# Interface mutations in a nanobody designed against PemK

The target was the bacterial growth inhibitor PemK, the toxin of a toxin–antitoxin system.

Target sequence: MNRGELWTVSGGTDAQKPRPALIIQDDLFAASKSITLLPLTSQLTDAPLLRLTVEPGQLTGLERVSQIMVDKLTTVRRANVGQRMGRVDAKTMVAVEQSLAVFLGLGR

Starting nanobody (VHH, 116 residues): QVQLVESGGGLVQPRGSLRLSCAASGFTSSIILMSWYRQAPGKEREMVSTIFISVGFTNYSDSVKGRFTISRDNAKNTVYLHMNSLKPEDTAVYYCNAYSAYNNPWGQGTQVTVSS

Co-folded model of the target and the binder:
């Protein structure tokens, strides 16, 4: 699993269905037992810095318009990462990186 | 600091077109993204469109997708909202906003009125 890919991630509760998530850790850490990611939602919100729209299609493997939740940076066990869905394009990754840097106070 | 000035609003007929401009000044190299919002009377301000300045990644609200296009001219530090197929429900004050390293300014707003 590589940076920029979309994977299904299961919650810790029995009732939670898997959600799409964007892998954001560098590929140098691909063998880690802990995976740092940004979850996606189909519950759209007007927050242009913290909610980045991604279209459904063959590249992403998404069935619905979704948003990357930049403010929900999460680390899960590798065992909770399920199946690869696809990836986002390079333009989207730059927007994610810039938004995350602003959110974390790294600045640019 | 970054400052923003909007222009291009006016009165237009249904199915008409307008181009709004948002000119940025000051430390414009610190701008990460610029957005258009709008506020109709009695309603909350809502996002219309946004653009990430470095790569041109764009977002649109569902209500304007396919009709409005956001674009940039980095040489002029200006972002445009090209509004086509205008409807009476597009009537609002349109505001430009920027996210920068130093401040998140708003313009003063420009009125768009779509008459029947």
């Amino acid at each position: 699993m590589n940076r920029g890919e979309l994977w299904t991630v299961s919650g810790g509760t029995d009732a939670q269905k898997p959600r799409p998530a964007l892998i954001i850790q560098d590929d140098l850490f691909a063998a880690s037992k802990s995976i740092t990611l940004l979850p996606l939602t189909s519950q759209l919100t007007d927050a242009p810095l913290l909610r980045l729209t991604v279209e459904p299609g063959q590249l992403t493997g998404l069935e619905r318009v979704s948003q990357i939740m930049v403010d929900k940076l999460t680390t899960v066990r590798r065992a909770n990462v399920g199946q690869r869905m696809g990836r986002v394009d390079a333009k989207t990754m730059v927007a994610v990186e810039q938004s995350l840097a602003v959110f974390l106070g790294l600045g640019r | 600091q970054v400052q923003l000035v909007e222009s291009g609003g006016g009165l237009v007929q249904p199915r008409g077109s307008l181009r709004l401009s948002c000119a940025a000044s000051g430390f414009t190299s610190s701008i990460i993204l610029m957005s258009w919002y709008r506020q109709a009377p009695g309603k909350e301000r809502e996002m219309v469109s946004t653009i990430f300045i470095s790569v041109g990644f764009t977002n649109y609200s569902d209500s304007v997708k396919g009709r409005f296009t956001i674009s940039r001219d980095n040489a002029k530090n200006t972002v445009y909202l090209h509004m086509n197929s205008l409807k009476p429900e597009d009537t609002a004050v349109y505001y430009c906003n920027a996210y920068s390293a130093y401040n998140n300014p708003w313009g003063q707003g420009t009125q768009v009125t779509v008459s029947s």

The site on PemK comprised a helical stretch from K91 to V102, strand residues L52 and T53, and loop residues including D46, P48, L49 and R108. Numbering is sequential along each chain and follows no antibody scheme.

All structures and outcomes here were computed, and no affinity was measured. Each step mutated the reference, meaning the best design so far, and was compared with it.

## Step 1: I32G+S35A+Y99E

Owing to I32G+S35A+Y99E, the complex was predicted to weaken. Binder I32 in CDR1 had packed against target Q98, binder Y99 in CDR3 had grazed target L49, and binder S35 had lacked a steady partner. The variant could not be placed reliably. Removing a side chain and putting a charge near leucine may both have hurt.

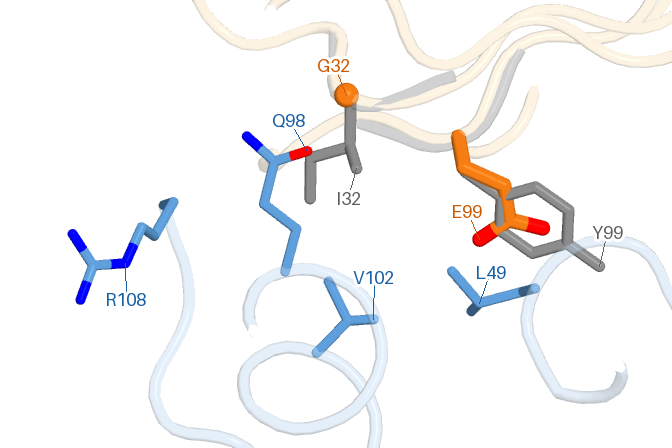
Y99E and I32G near target L49, Q98, V102 and R108, with old side chains gray, new ones orange and target residues blue. Dashes in these pictures mark polar contacts in a single prediction; the discussion ignores those that don't recur across predictions.

## Step 2: I32L+S54A+F57S

The I32L+S54A+F57S variant was a weaker predicted binder than the reference. In CDR2, S54 had hydrogen-bonded to target Q98, and F57 had covered target L52, K91, T92 and A95. The mutations removed both hydroxyl and ring while reshaping binder residue 32, and no dependable pose emerged.

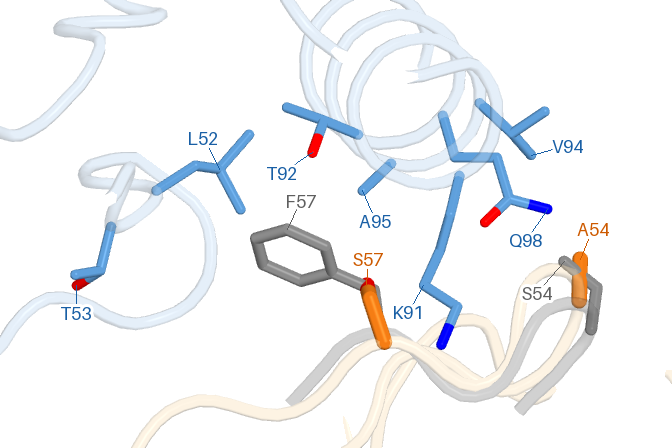
F57S and S54A near target L52, K91, A95 and Q98.

## Step 3: V55L

V55L in CDR2 produced looser predicted binding. Valine had rested against target K91 and V94, whereas the variant's position was uncertain. Leucine is also hydrophobic, so its extra length or different branching may have been the problem.

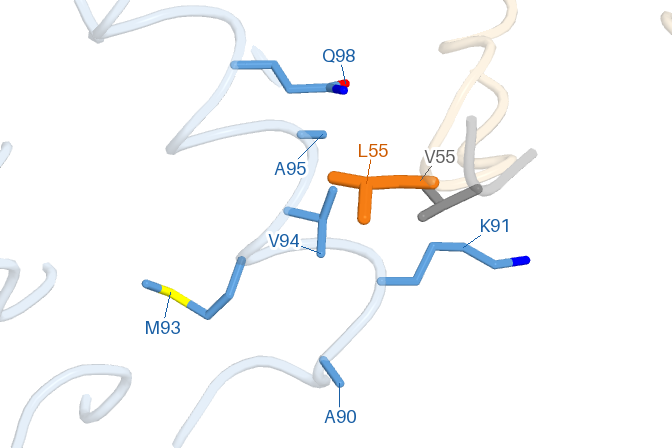
V55L near target K91 and V94.

## Step 4: L33M+F52Q+V55Q

With L33M+F52Q+V55Q, the modelled complex weakened. Binder L33 had met target L49, binder F52 had met target L52 and A95, and binder V55 had met the helix. No reliable pose remained, plausibly because polar glutamines suited these largely nonpolar contacts poorly.

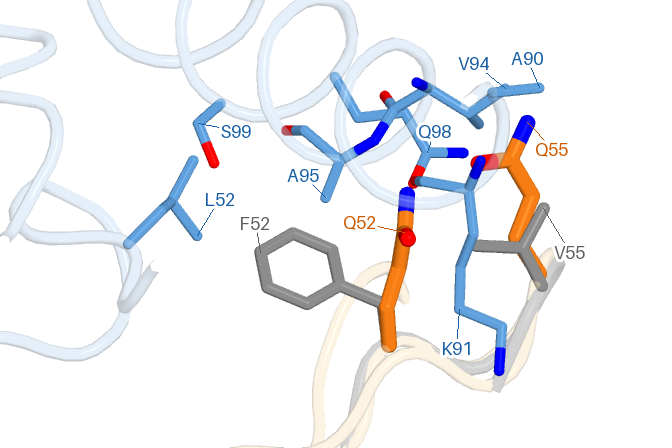
F52Q and V55Q near target L52, K91, V94 and A95.

## Step 5: F57L

The F57L variant was a far stronger predicted binder and became the reference. Where phenylalanine had packed against target L52, K91, T92 and A95, leucine only brushed the helical residues. The pose shifted, and binder L33 gained contact with target P48. A smaller hydrophobic side chain may have let the whole nanobody settle better.

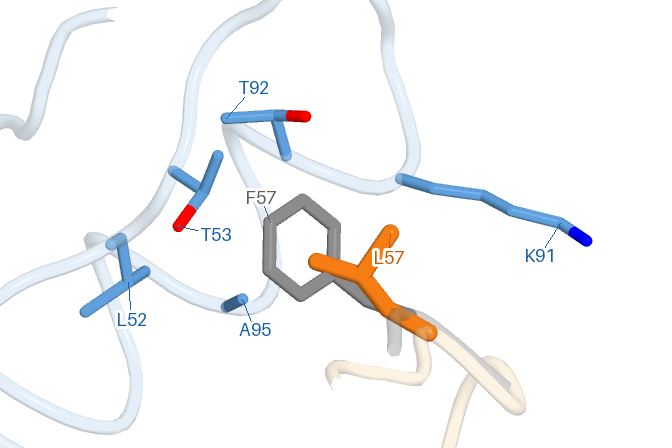
F57L near target L52, K91, T92 and A95.

## Step 6: I32V+A101K

I32V+A101K produced tighter predicted binding, and both mutations were carried forward. Binder V32 kept the contact with target Q98 and added target V102. In CDR3, A101 had grazed target R108, while the longer lysine lightly reached G107 as well. Binder Y102 also came to pack against target R108. Either mutation could have driven the gain.

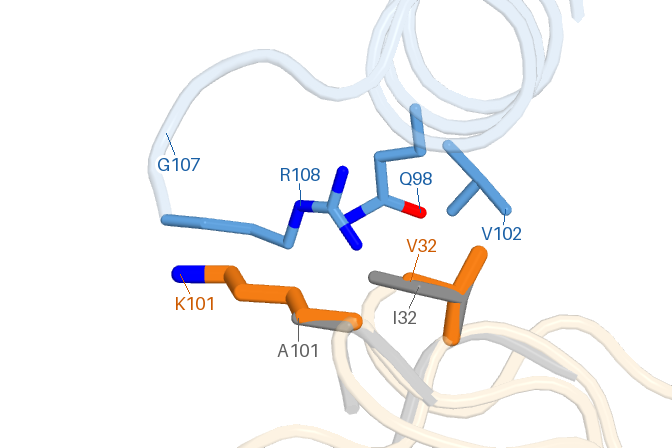
I32V and A101K near target Q98, V102, G107 and R108.

## Step 7: L33M+S35P+L57Y

As a result of L33M+S35P+L57Y, the complex was expected to weaken. Binder M33 retained target P48 and L49, and binder P35 met P48 more firmly than serine had. Binder Y57 extended leucine's contact with target K91 to L52, T92 and A95, and hydrogen-bonded to the T53 backbone. These richer contacts did not explain the decline, although renewed aromatic bulk or a backbone-constraining proline might.

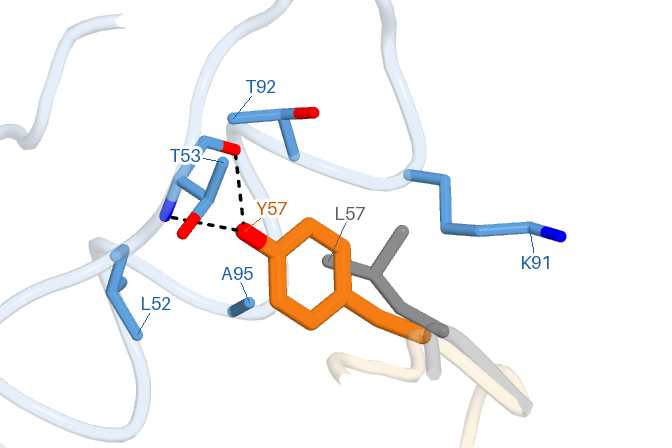
L57Y near target L52, T53, K91, T92 and A95.

## Step 8: Y102H+N104R

Set against the reference, the Y102H+N104R variant was a weaker predicted binder. In CDR3, histidine lost the packing of Y102 on target R108, and residue 104 had no steady partner before or after. Binder L33 also lost target L49. The smaller ring may have offered arginine less surface, but its effect was not isolated.

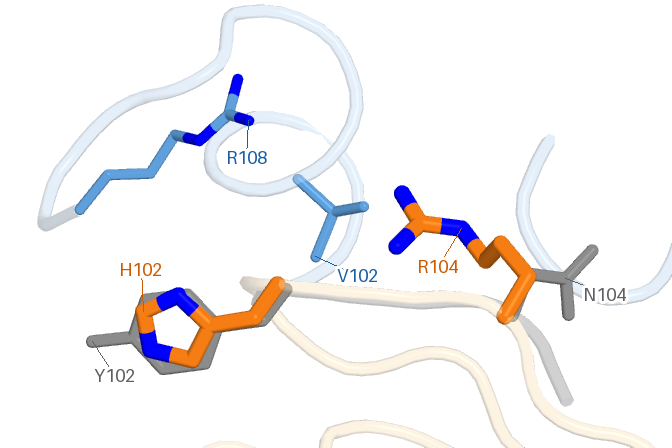
Y102H and N104R near target V102 and R108.

## Step 9: L57T

L57T produced much looser predicted binding. Leucine had packed against target K91, and with threonine the nanobody had no trustworthy placement. Shrinking this position further, to a short polar residue, apparently removed useful hydrophobic surface.

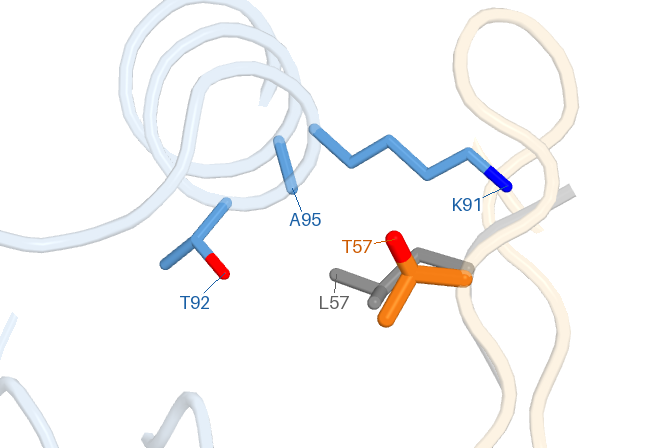
L57T near target K91, T92 and A95.

## Step 10: V55S+Y102R

Owing to V55S+Y102R, the modelled complex weakened sharply. Binder S55 still met target K91 and V94, but the neighbouring S54 lost its hydrogen bond to target Q98. Binder R102 only skimmed target R108, where tyrosine had packed. Reduced hydrophobicity and repulsion between the arginines were both plausible causes.

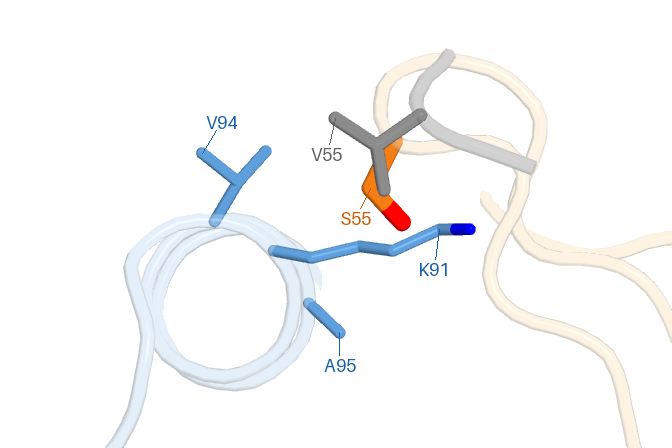
V55S near target K91, V94 and A95.

## Step 11: M34V+F52Y+N104R

The M34V+F52Y+N104R variant was a stronger predicted binder and replaced the reference. Binder Y52 preserved the ring's packing on target L52 and A95 and added a hydrogen bond to target S99. Framework M47 gained target P48. Binder residues 34 and 104 made no steady target contact in either form, leaving the hydroxyl as the likeliest contributor, though this step did not isolate it.

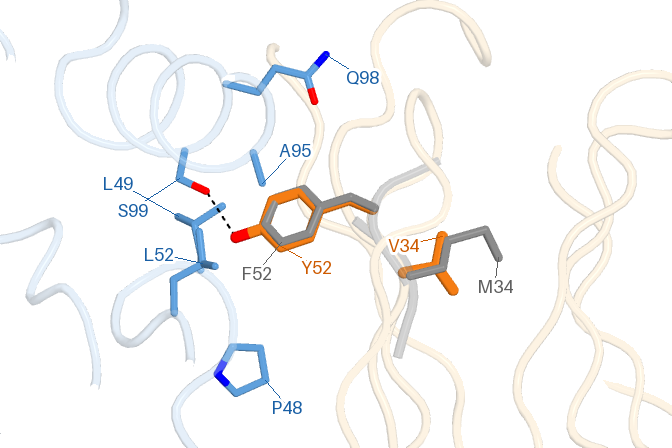
F52Y and M34V near target P48, L52, A95 and S99.

## Step 12: Y52F

Reverting Y52F produced far looser predicted binding. Phenylalanine still packed against target L52 and A95 but could not hydrogen-bond to target S99. Because only the hydroxyl was removed, this comparison supported an important role for that bond.

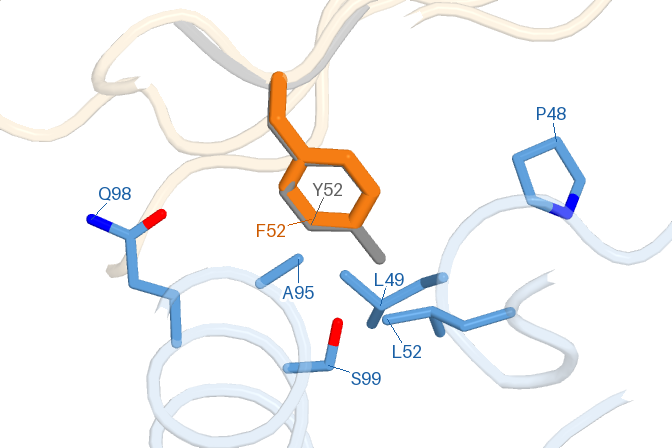
Y52F near target L52, A95 and S99.

## Step 13: V32I+Y52W

With V32I+Y52W, the complex was predicted to weaken greatly. Binder W52 kept target L52 and A95 without the bond to target S99, and binder I32 kept target Q98 but lost target V102. Framework Y37 and M47 both lost target P48, suggesting that the added bulk disturbed the wider fit.

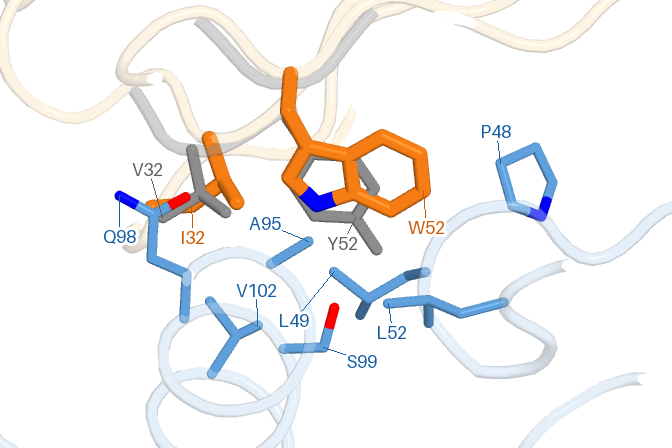
Y52W and V32I near target L52, A95, Q98, S99 and V102.

## Step 14: T50F+Y52E+V55I

The T50F+Y52E+V55I variant was a much weaker predicted binder, with no reliable pose. In CDR2, T50 had rested on target P48 and V55 on target K91 and V94. Both were enlarged, while a charged glutamate replaced the ring that had covered target L52 and A95. Crowding and lost packing may each have contributed.

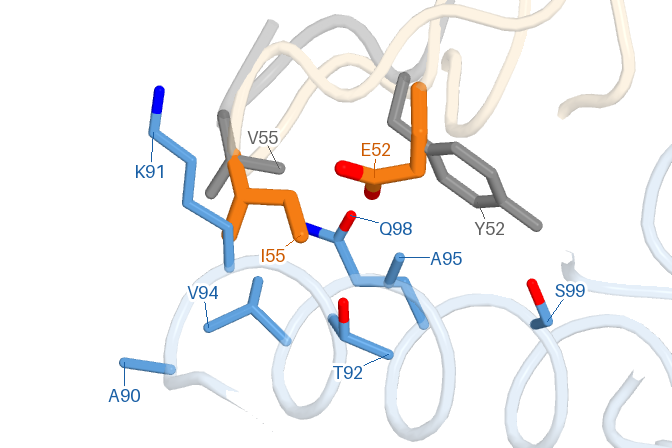
Y52E and V55I near target K91, V94, A95 and S99.

## Step 15: V32I+Y52W+K101R

V32I+Y52W+K101R produced far looser predicted binding. Binder I32 held target Q98 and V102 this time. Binder W52 added target P48 to its packing but lacked the bond to target S99, and framework Y37 and M47 again lost P48. In the reference, binder K101 hydrogen-bonded to the target G107 backbone and, through its own backbone, to R108; arginine bonded to the target L106 backbone instead. Since the other two mutations had already fared poorly together, arginine's own effect remained unclear.

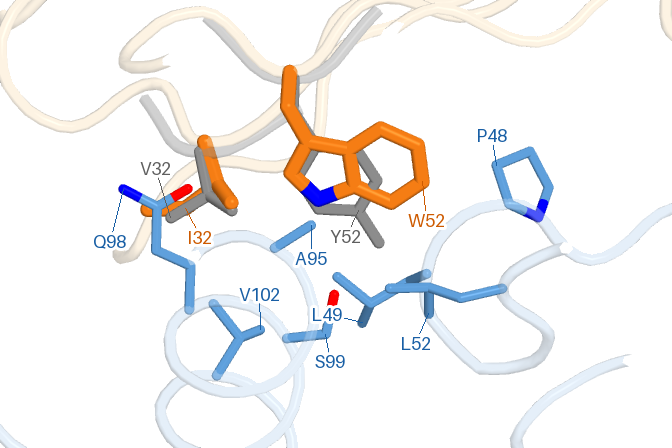
Y52W and V32I near target P48, L52, A95, S99 and V102.

## Step 16: T50V+Y52N+S100L

Following T50V+Y52N+S100L, the modelled complex weakened markedly, and its arrangement became uncertain. Binder T50 had packed on target P48, and binder S100 in CDR3 had brushed target V102. Asparagine can form hydrogen bonds, but it was probably too short to replace tyrosine's packing and its reach to target S99. The other mutations may also have mattered.

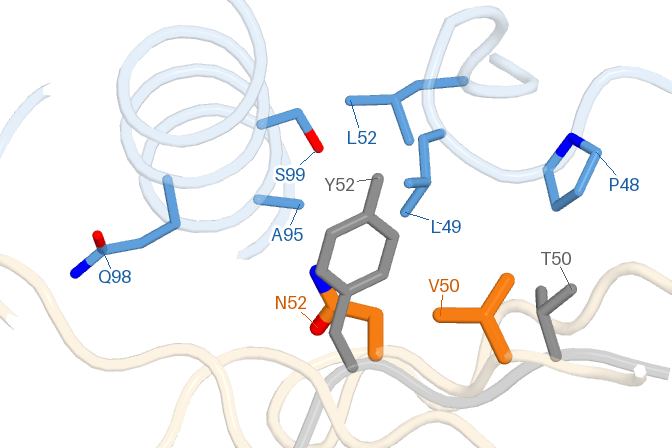
Y52N and T50V near target P48, L52, A95 and S99.

## Step 17: K101N

The K101N variant was a far weaker predicted binder than the reference. Lysine's hydrogen bonds with target G107 and R108 gave way to glancing contact, and binder T50 lost target P48. Lysine's length and terminal amine appeared to help secure CDR3 at the target's C-terminal end.

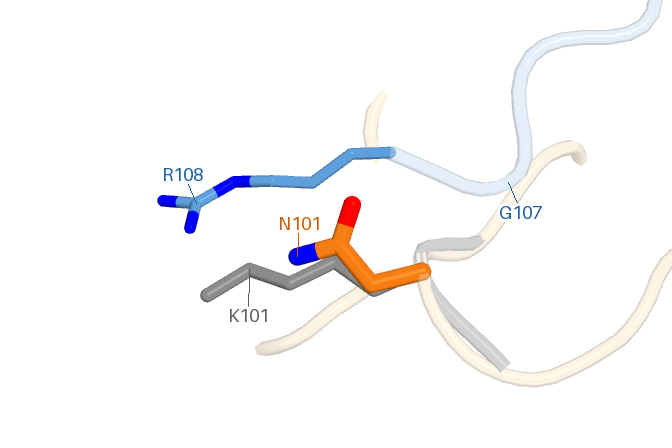
K101N near target G107 and R108.

## Step 18: L33Q+L57Q

L33Q+L57Q produced much looser predicted binding, without a dependable pose. Binder L33 had packed on target P48 and L49, while binder L57 had lain lightly against target L52, K91, T92 and A95. Glutamine is close to leucine in size, so added polarity at one or both positions was a likely cause.

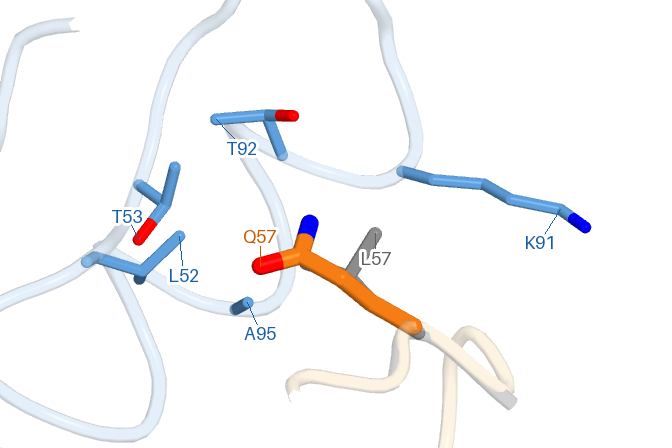
L57Q near target L52, K91, T92 and A95.

## Step 19: Y52H

Owing to Y52H, the complex was predicted to weaken substantially. Histidine kept target A95 but lost both the packing on target L52 and the bond to target S99. Framework Y37 also lost target P48. The smaller, more polar ring seemed unable to span the same surface as tyrosine.

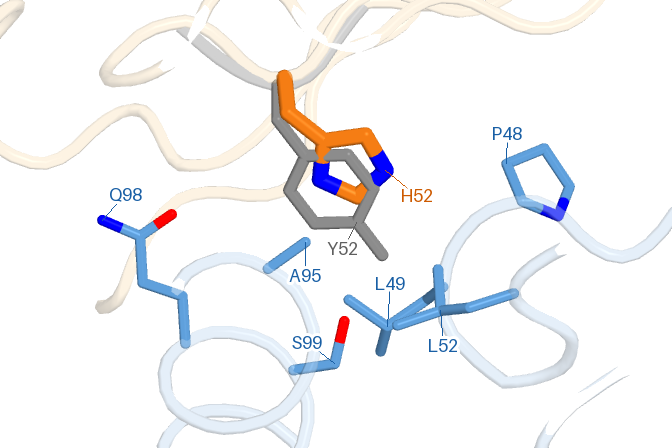
Y52H near target L52, A95 and S99.

## The final design and the preferences of PemK

The best design was that of step 11, carrying I32V+M34V+F52Y+F57L+A101K+N104R. It was predicted to bind far better than the starting nanobody, and its interface was modelled with confidence.

Final sequence: QVQLVESGGGLVQPRGSLRLSCAASGFTSSIVLVSWYRQAPGKEREMVSTIYISVGLTNYSDSVKGRFTISRDNAKNTVYLHMNSLKPEDTAVYYCNAYSKYNRPWGQGTQVTVSS

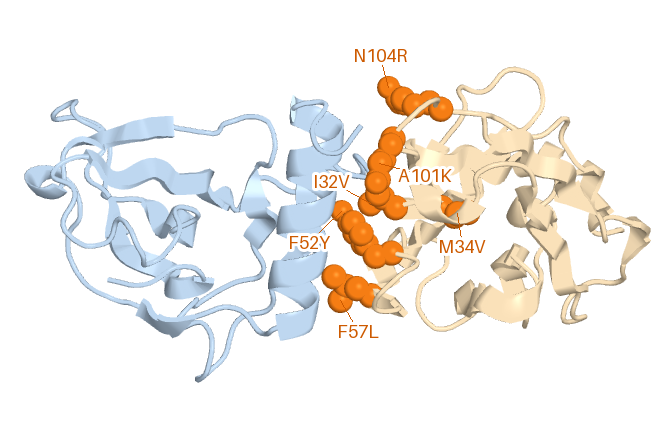
The whole final complex, with the target pale blue, the binder pale orange and side chains that differ from the start as orange spheres.

The predictions favored hydrophobic packing supported by well-placed hydrogen bonds. Single mutations gave the clearest guidance. Binder position 52 preferred tyrosine, whose ring covered target L52 and A95 while its hydroxyl reached target S99. Position 57 preferred leucine to phenylalanine or threonine, despite touching the target only lightly. Position 101 preferred lysine to asparagine beside target G107 and R108. At position 55, against target K91 and V94, valine outperformed leucine in the starting design.

Other preferences were less certain. The favored design placed binder V32 against target Q98 and V102, with binder S54 hydrogen-bonding to Q98. Binder L33, Y37, M47, T50 and Y99 packed around the target loop of D46, P48 and L49. Variants replacing binder Y102 fared worse, but always carried another mutation.

The predictions argued against replacing tyrosine at binder position 52, aromatic bulk at 57, and polar substitutions at 33, 55 or 57, although several of these were tried only in combination. Additional contacts did not by themselves improve predicted binding.